# Substitutions in a minibinder against a CobB/CobQ-like protein

The target was a CobB/CobQ-like glutamine amidotransferase domain-containing protein.

Target sequence: MLQVHQQPVQRQRSQDLRHGGAWQGQPVTHRHAPFLQSVREAALRGLPIYAECGGLMFLGRELVDAQGHAYAMAGLLPLRTSMEGARLQLGYRRVRALADGPVLAEGEEARGHEFHYSRLEMLEEAPAAYEVLDQPGRLEGFRVGSVWASYIHLHFGHSPGMARRMVAIASSRARGR

Starting minibinder: MTPAEKLTEMLREEMKGKEGDMLIINEDEDGIAVILPRGKVVPLSKDLDKVEEEIEDYLKSIQ

Predicted complex (target, then binder):
Amino acid sequence: MLQVHQQPVQRQRSQDLRHGGAWQGQPVTHRHAPFLQSVREAALRGLPIYAECGGLMFLGRELVDAQGHAYAMAGLLPLRTSMEGARLQLGYRRVRALADGPVLAEGEEARGHEFHYSRLEMLEEAPAAYEVLDQPGRLEGFRVGSVWASYIHLHFGHSPGMARRMVAIASSRARGR
Amino acid sequence: MTPAEKLTEMLREEMKGKEGDMLIINEDEDGIAVILPRGKVVPLSKDLDKVEEEIEDYLKSIQ
Repeated sequence: MLQVHQQPVQRQRSQDLRHGGAWQGQPVTHRHAPFLQSVREAALRGLPIYAECGGLMFLGRELVDAQGHAYAMAGLLPLRTSMEGARLQLGYRRVRALADGPVLAEGEEARGHEFHYSRLEMLEEAPAAYEVLDQPGRLEGFRVGSVWASYIHLHFGHSPGMARRMVAIASSRARGR
Repeated sequence: MTPAEKLTEMLREEMKGKEGDMLIINEDEDGIAVILPRGKVVPLSKDLDKVEEEIEDYLKSIQ
């Protein structure tokens, strides 16, 4: 569960609660807006961005903390995440990529897990990244422009080819500059 | 070793002798790990100002 605080004092008082996600408890301040804009501008220029779990929440439009306070996020994905009243989502997952992406080619499978206290609401349609094979009918993650993100922590040690693919994609971008 | 730490190790090794640009944002209960090409890693940290500064500096360097 991500916690986001409006004030620096809450960061010091957030206790040592572990709810998943370091973006929790980060107050919305003027310093966040320039950082968020830098990430947006990089994505608009085509920088590949891969994110898991709290990284997905960061790339959305808005995050609502456990206390119901809303915070603007990077806005690269048309979604809102909320920790308010959210239940634990925990489990091993097997996924199949629905398109060629930074980690897997279309149709390739991988194992991973999720561990978070959040709910997701789509604000506009976006293409899904994965089919969740162990939960029939479930789609997971999103692929918008050069962004690929999901709640799933993929198990990269199980399939070394995934990291090699990421590096190949990153390297081909550098050569094309 | 966490999944984020494992990915970081694998990317650092695979990036040896290579150049490339990708922003990888992986987050877990102990903080944010950001993995940048060329094996640069912003380690897991709850010091979000430092993490954001390092990411922002990186993003400016590739403009």

Every structure and every effect on binding described here was predicted by computer, and none was measured.

1. The first variant of the binder, p.Glu19Ser + p.Leu23Phe, was expected to be a much weaker binder than the starting design, which remained the template. Glu19 had hydrogen-bonded through its backbone to target Ser171, while Leu23 had paired its backbone with target Pro48 and Tyr50 and rested against Ile49. The variant could not be placed reliably on the target, so the contacts do not reveal which substitution mattered.

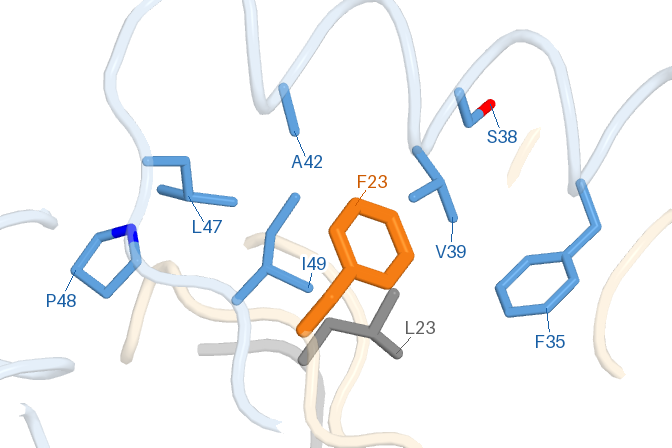
The site of p.Leu23Phe, with the old side chain in gray, the new one in orange and target residues, including Val39, Pro48 and Ile49, in blue. Only one of the repeated predictions is pictured each time, with dashes for its possible hydrogen bonds; the text goes by what most predictions agree on, which may be fewer bonds.

2. On its own, p.Ile25Leu was predicted to strengthen binding, and it became the template. Both residues, in the binder's first strand, formed backbone hydrogen bonds with target Tyr50 and Glu52. Isoleucine had touched target Gly55 and Phe58, whereas leucine reached Trp23, Ala51, Phe58 and Leu59. Branching farther from the backbone probably suited this hydrophobic pocket, enough to offset the loss of binder Asn26's hydrogen bonds to target Glu52 and His153.

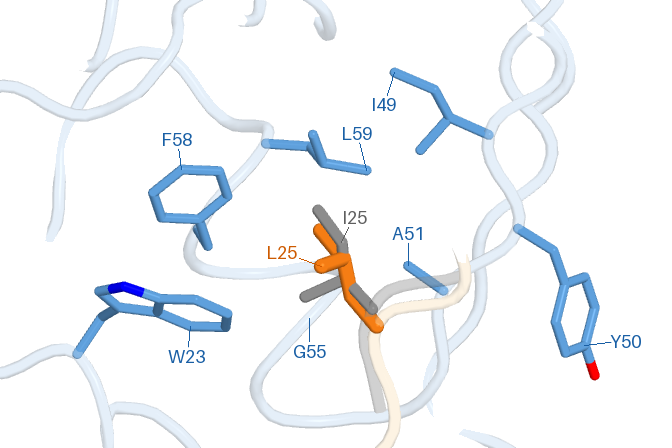
p.Ile25Leu among target Trp23, Ala51, Phe58 and Leu59.

3. The pair p.Met22Asn + p.Glu27Thr was predicted to impair binding severely. Met22, in the loop before the first strand, had covered target Pro48, Met166, Ile169 and Ala170, and the shorter, polar asparagine kept only Pro48 and Ala170. Thr27 preserved the hydrogen bond to the backbone of target Gly54, and binder Asn26 recovered its bonds. The lost hydrophobic contact at position 22 was therefore the likelier cause.

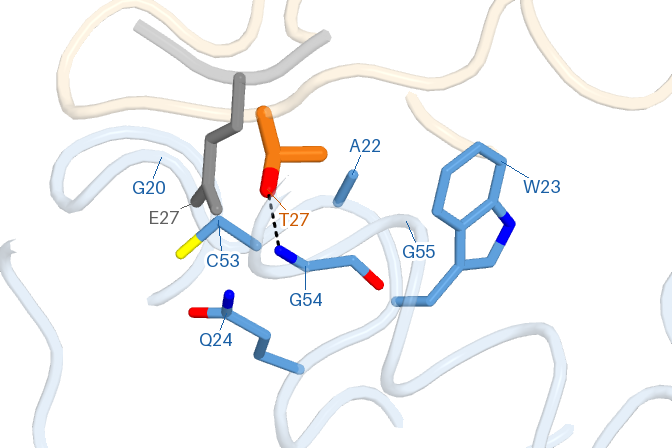
p.Glu27Thr near target Trp23, Gln24 and Gly54.

4. With p.Leu25Gly, the design was expected to be a weaker binder. The backbone pairing with target Tyr50 and Glu52 survived, but the contacts with Trp23, Ala51, Phe58 and Leu59 disappeared along with the side chain. Strand pairing evidently could not make up for an empty pocket.

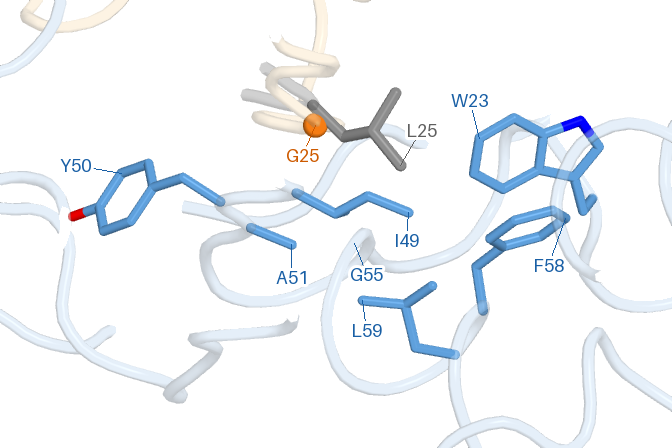
p.Leu25Gly beside target Tyr50, Ala51 and Phe58.

5. Combining p.Pro3Met + p.Asp21Gly + p.Glu29Leu was predicted to weaken binding greatly. Met3 gained contact with target Gly157, Gly21 kept the backbone bond to target Ala170, and Leu29 found no lasting partner. The losses lay elsewhere, as binder Met10, Glu52 and Ile62 let go of target Phe156, His32 and Leu47, respectively. They could not be traced to any one substitution.

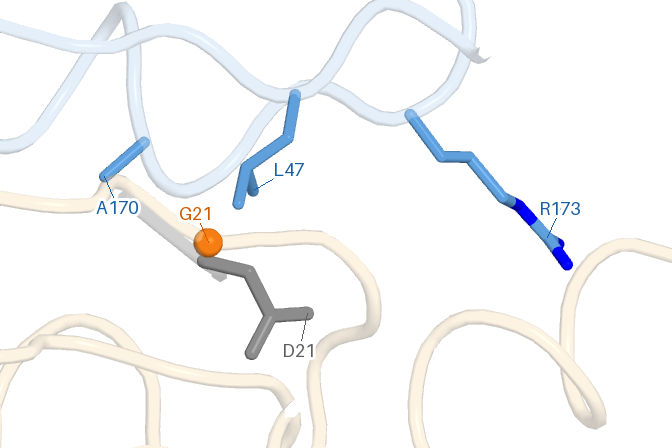
p.Asp21Gly with target Leu47, Ala170 and Arg173.

6. The loop substitution p.Gly20Leu was predicted to impair binding. Leucine settled against target Val167 and Ala170, where glycine had only skimmed the surface. Despite this and some gains elsewhere, binder Met10, Met22 and Ile62 lost target Ala163, Ile169 and Leu47, respectively. The loop may need glycine's flexibility to seat its neighbors.

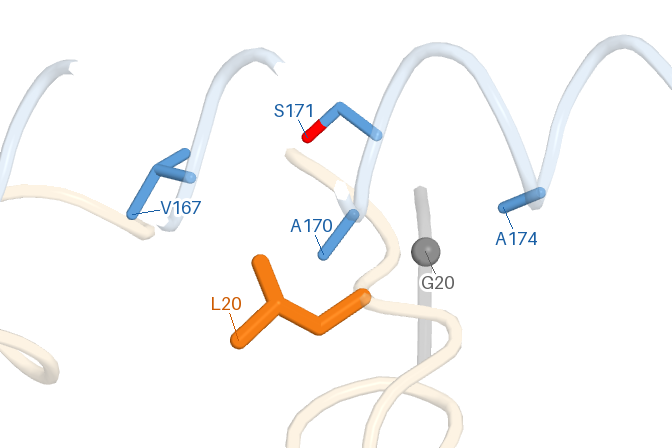
p.Gly20Leu next to target Val167, Ala170 and Ser171.

7. The variant p.Asn26Ile + p.Asp30Gly + p.Val51Met was expected to be a stronger binder and replaced the template. Asn26 had been only loosely in touch with target Glu52 and His153, whereas isoleucine lay against Glu52. In the second helix, Met51 reached target Trp23, which valine had not. Position 30 had no lasting contact either way, and binder Glu27 moved its hydrogen bond from the backbone of target Gly54 to that of Gln24. The added nonpolar contact plausibly helped, although no substitution was tested alone.

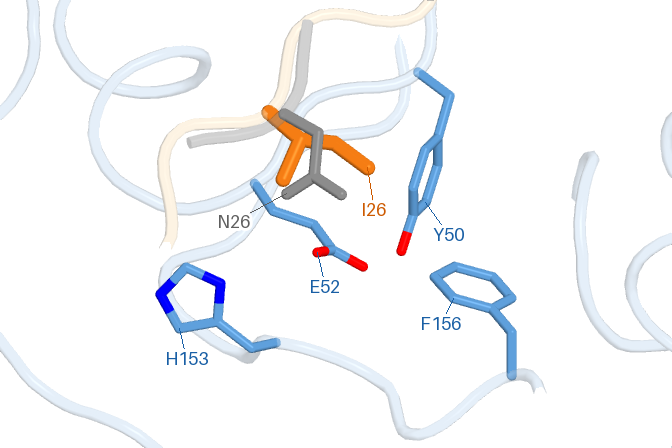
p.Asn26Ile among target Tyr50, Glu52, His153 and Phe156.

8. Near the start of the first helix, p.Pro3Glu was predicted to weaken binding. Glutamate turned proline's glancing contacts into a firmer one with target His155 and a hydrogen bond to the Phe156 backbone. However, binder Lys6 lost target Gly157, and binder Glu27 switched from target Gln24 back to Gly54. The new bond may not have repaid the cost of taking a charged group out of water.

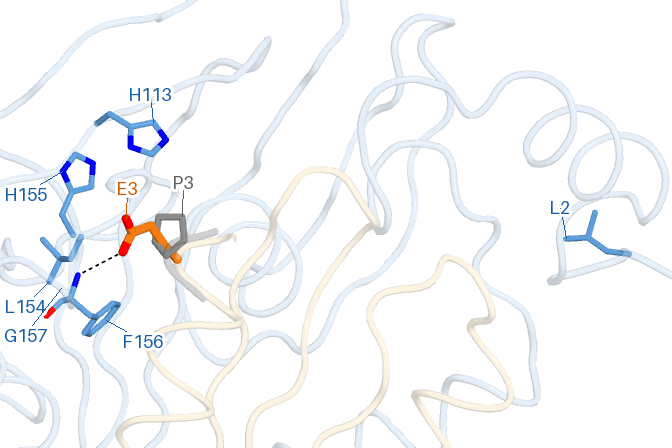
p.Pro3Glu near target His155, Phe156 and Gly157.

9. A weaker binder was expected from p.Pro37Leu. Proline had just grazed target Ala170, and leucine did little more with Met166 and Ala170. Nearby, binder Leu11 took over from Leu7 against target Met166, and binder Glu27 lost its bond to target Gln24. These mixed changes offer no clear explanation, but proline's rigidity may have helped shape the loop.

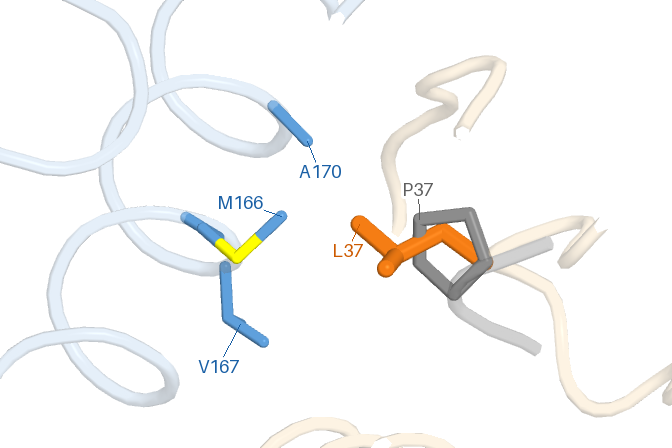
p.Pro37Leu with target Met166, Val167 and Ala170.

10. Together, p.Leu23Lys + p.Glu27Gln were predicted to impair binding sharply. Lys23 kept the strand pairing and touched target Ala42, Leu47 and Ile49, but it brought a charge into nonpolar surroundings. Gln27 lacked the bond to target Gln24. The binder shifted, and its Leu59 and Ile62 came away from target Ser38, Val39 and Leu47, perhaps because lysine disturbed the site next to the second helix.

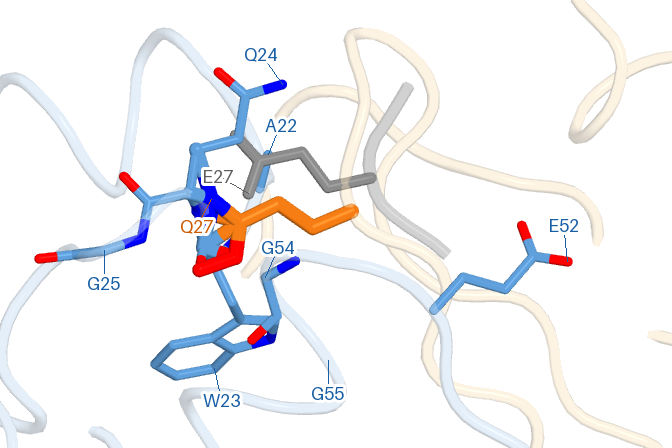
p.Glu27Gln beside target Trp23, Gln24 and Gly54.

11. For p.Met22Arg + p.Leu59Val, the prediction was a far weaker binder. No dependable bound structure emerged, so the cause is uncertain. Arginine would put a charge on the hydrophobic patch that Met22 had covered, and valine might be too short to reach target Ser38 and Val39 as leucine had.

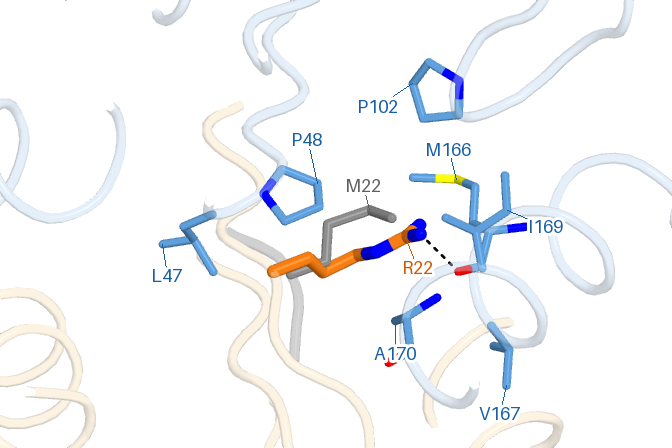
p.Met22Arg facing target Pro48, Met166, Ile169 and Ala170.

12. The substitutions p.Leu25Glu + p.Leu48Tyr were predicted to weaken binding. Glu25 kept the backbone bonds, but of leucine's pocket contacts it retained only target Phe58. Tyr48 made new contacts with target His19 and Gly21, and the binder moved on the target. A carboxylate probably suited the pocket poorly, in keeping with the loss seen when glycine replaced Leu25.

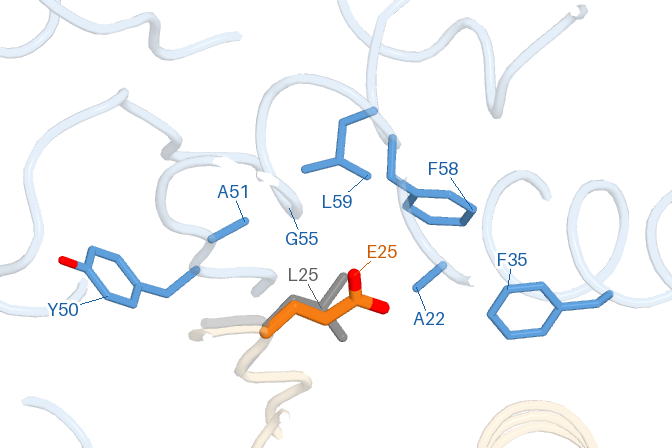
p.Leu25Glu among target Tyr50, Ala51, Phe58 and Leu59.

13. The design carrying p.Glu29Phe + p.Glu56Met + p.Leu59Tyr was expected to be a much weaker binder. Positions 29 and 56 made little contact before or after. Tyr59 gave up leucine's hold on target Ser38 and Val39 and merely brushed Leu47, while the binder shifted and its Ile62 lost target Leu47. The aromatic ring may have been too bulky to lie against the target helix.

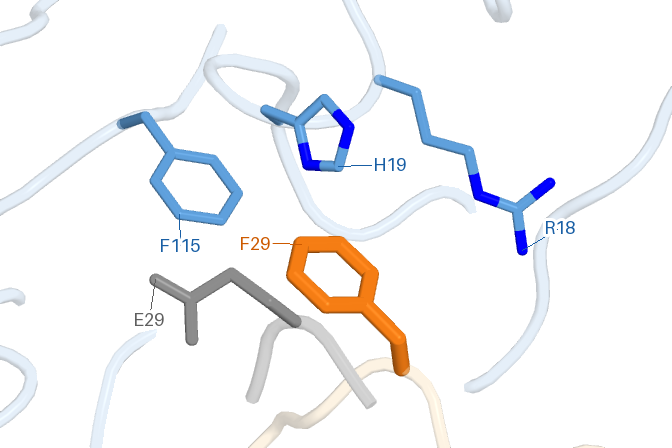
p.Glu29Phe near target Arg18, His19 and Phe115, with the old binder laid onto the new pose.

14. A large impairment of binding was predicted for p.Met10His + p.Met22Val. In the first helix, Met10 had lain against target Phe156, Pro160 and Ala163, but histidine only skimmed Gly157 and Ala163. Val22 fell short of target Ile169, and binder Lys6 and Leu7 lost target Gly157 and Met166. Both sites plausibly benefit from methionine's long, flexible, nonpolar chain, though their effects were not separated.

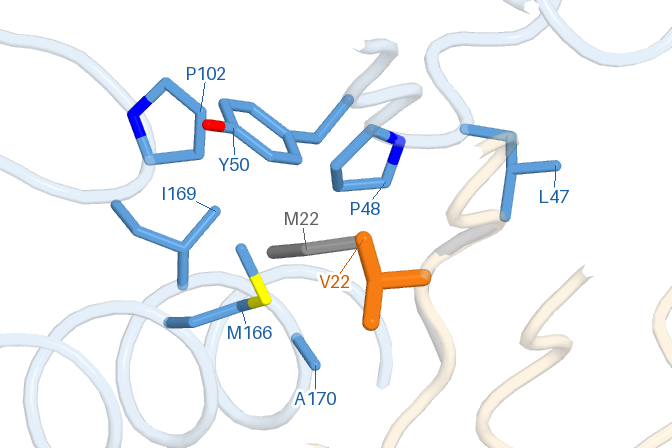
p.Met22Val with target Pro48, Met166, Ile169 and Ala170.

15. At the binder's C-terminal end, p.Ser61Leu + p.Gln63Asp was predicted to impair binding. Position 61 stayed clear of the target, while Asp63 formed a salt bridge with target Arg45, which glutamine had simply touched. Binder Glu27 lost its bond to target Gln24. The contacts do not fully explain the decline, though salt bridges at an exposed chain end often contribute little.

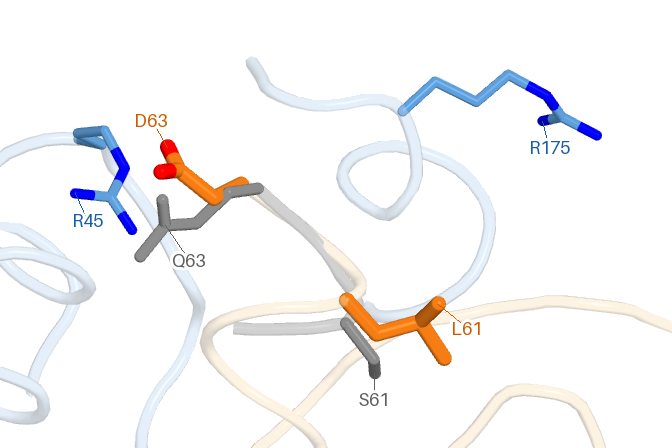
p.Ser61Leu + p.Gln63Asp with target Arg45 and Arg175.

16. Introducing p.Gly20Lys + p.Leu25Asp was predicted to weaken binding drastically. The model gave no trustworthy placement from which to read new contacts. Lysine removed the flexible loop glycine near target Ala170 and Ser171, and aspartate put a short, charged side chain where leucine had filled the pocket. Both positions had already proved sensitive, so either could have been responsible.

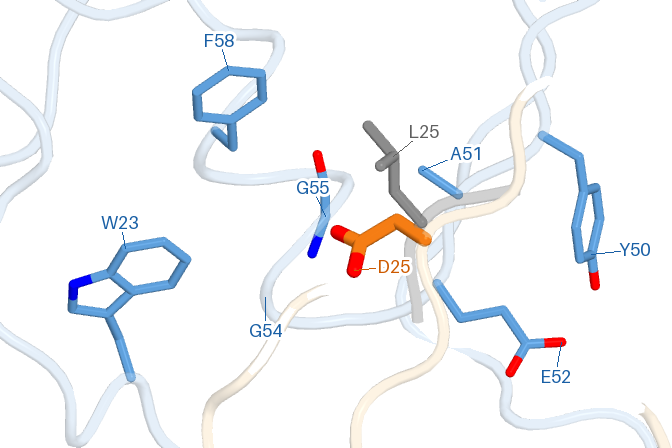
p.Leu25Asp near target Trp23, Tyr50, Ala51 and Phe58.

17. The isomer swap p.Leu23Ile was expected to give a weaker binder. Isoleucine kept the backbone pairing and the contact with target Ile49, and it added Leu47, while binder Glu27 lost its bond to target Gln24. The local contacts do not account for the result. Branching next to the backbone may fit less well here, as it seemed to at position 25.

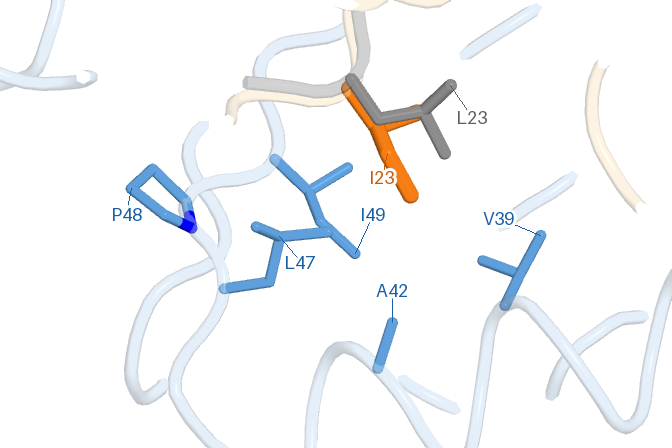
p.Leu23Ile among target Val39, Ala42, Leu47 and Ile49.

18. The set p.Asp28Ser + p.Leu59Trp + p.Gln63Glu was predicted to impair binding heavily. Ser28 lost a faint contact with target His153, and Glu63 did not hold target Arg45 despite its opposite charge. Trp59 hardly met target Ser38 and Leu47 and no longer reached Val39. As with tyrosine at this position, the binder shifted and its Ile62 left target Leu47, again suggesting too little room for a large ring.

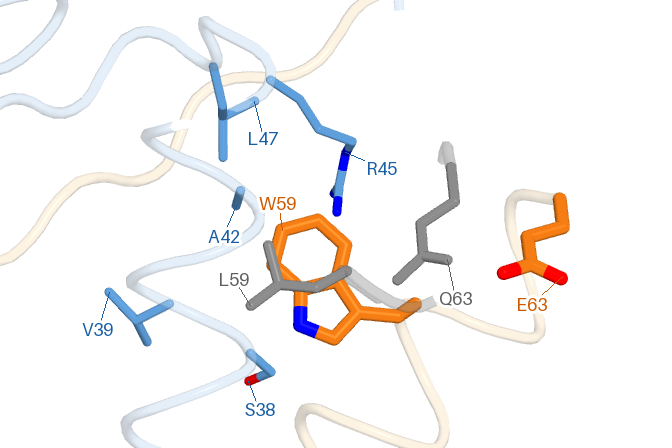
p.Leu59Trp + p.Gln63Glu along target Ser38, Val39, Arg45 and Leu47.

19. In the second helix, p.Glu52Ala + p.Ile62Val was predicted to improve binding, and this variant became the template. Ala52 kept the contact with target Phe35 but gave up glutamate's salt bridge to Arg31, and Val62 no longer reached target Leu47. Binder Leu25 also lost target Leu59. In exchange, binder Leu23 gained target Val39, and binder Ile26 gained target Tyr50 and Phe156. The smaller side chains may have let the strand settle more closely, but neither can be credited alone.

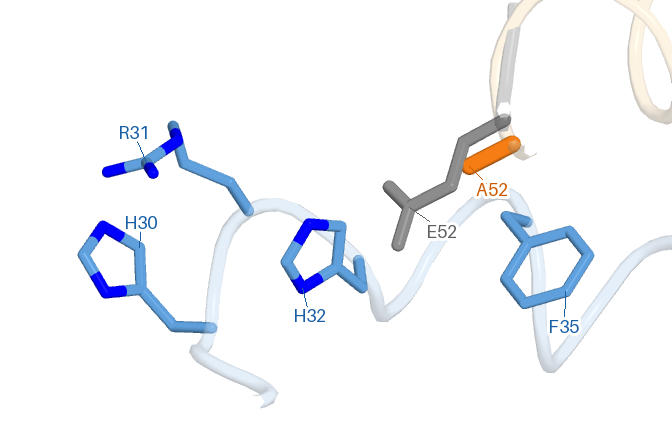
p.Glu52Ala beside target Arg31, His32 and Phe35.

The best design carried p.Ile25Leu + p.Asn26Ile + p.Asp30Gly + p.Val51Met + p.Glu52Ala + p.Ile62Val. It was expected to be a far stronger binder than the starting design, and its interface was modelled with confidence.

Final minibinder: MTPAEKLTEMLREEMKGKEGDMLILIEDEGGIAVILPRGKVVPLSKDLDKMAEEIEDYLKSVQ

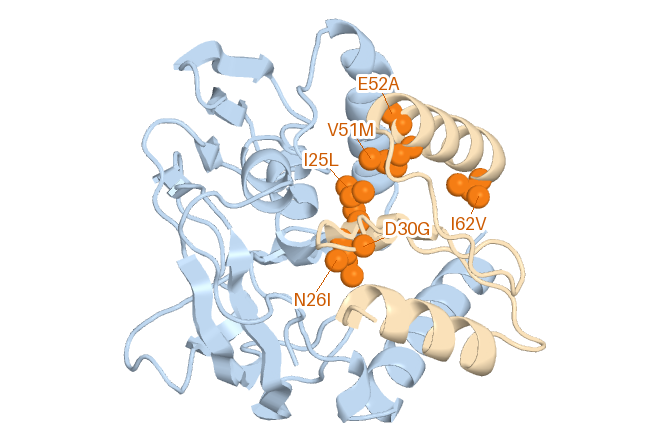
The whole final complex, with the target in pale blue, the binder in pale orange and the side chains that differ from the start as orange spheres.

The predictions favored a binder strand whose residues 23 and 25 pair with the backbone of target Pro48, Tyr50 and Glu52, supported by well-fitted hydrophobic side chains. Leucine was preferred even to isoleucine at both positions. The best design also had Ile26 against target Tyr50, Glu52 and Phe156, and Glu27 hydrogen-bonded to target Gln24. Ahead of the strand, the favored loop had a flexible Gly20 and a long, nonpolar Met22 spanning target Pro48, Met166, Ile169 and Ala170.

The helices extended this largely hydrophobic surface. Binder Leu7 and Met10 covered target Phe156 and Ala163. On the other side, binder Leu48 and Met51 met target Trp23 and Phe58, a small Ala52 sat against target Phe35, and a medium-sized Leu59 lay along target Ser38, Val39 and Ala42. Most of these helix preferences are tentative, because the residues were changed only in combination or not at all.

The predictions disfavored variants with charges at binder positions 22, 23 or 25, shorter side chains at 22 or 25, aromatic rings at 23 or 59, or replacements for Pro3, Gly20 or Pro37. A new hydrogen bond or salt bridge at the rim was no guarantee of stronger predicted binding, and the models generally favored a close nonpolar fit around the paired strand.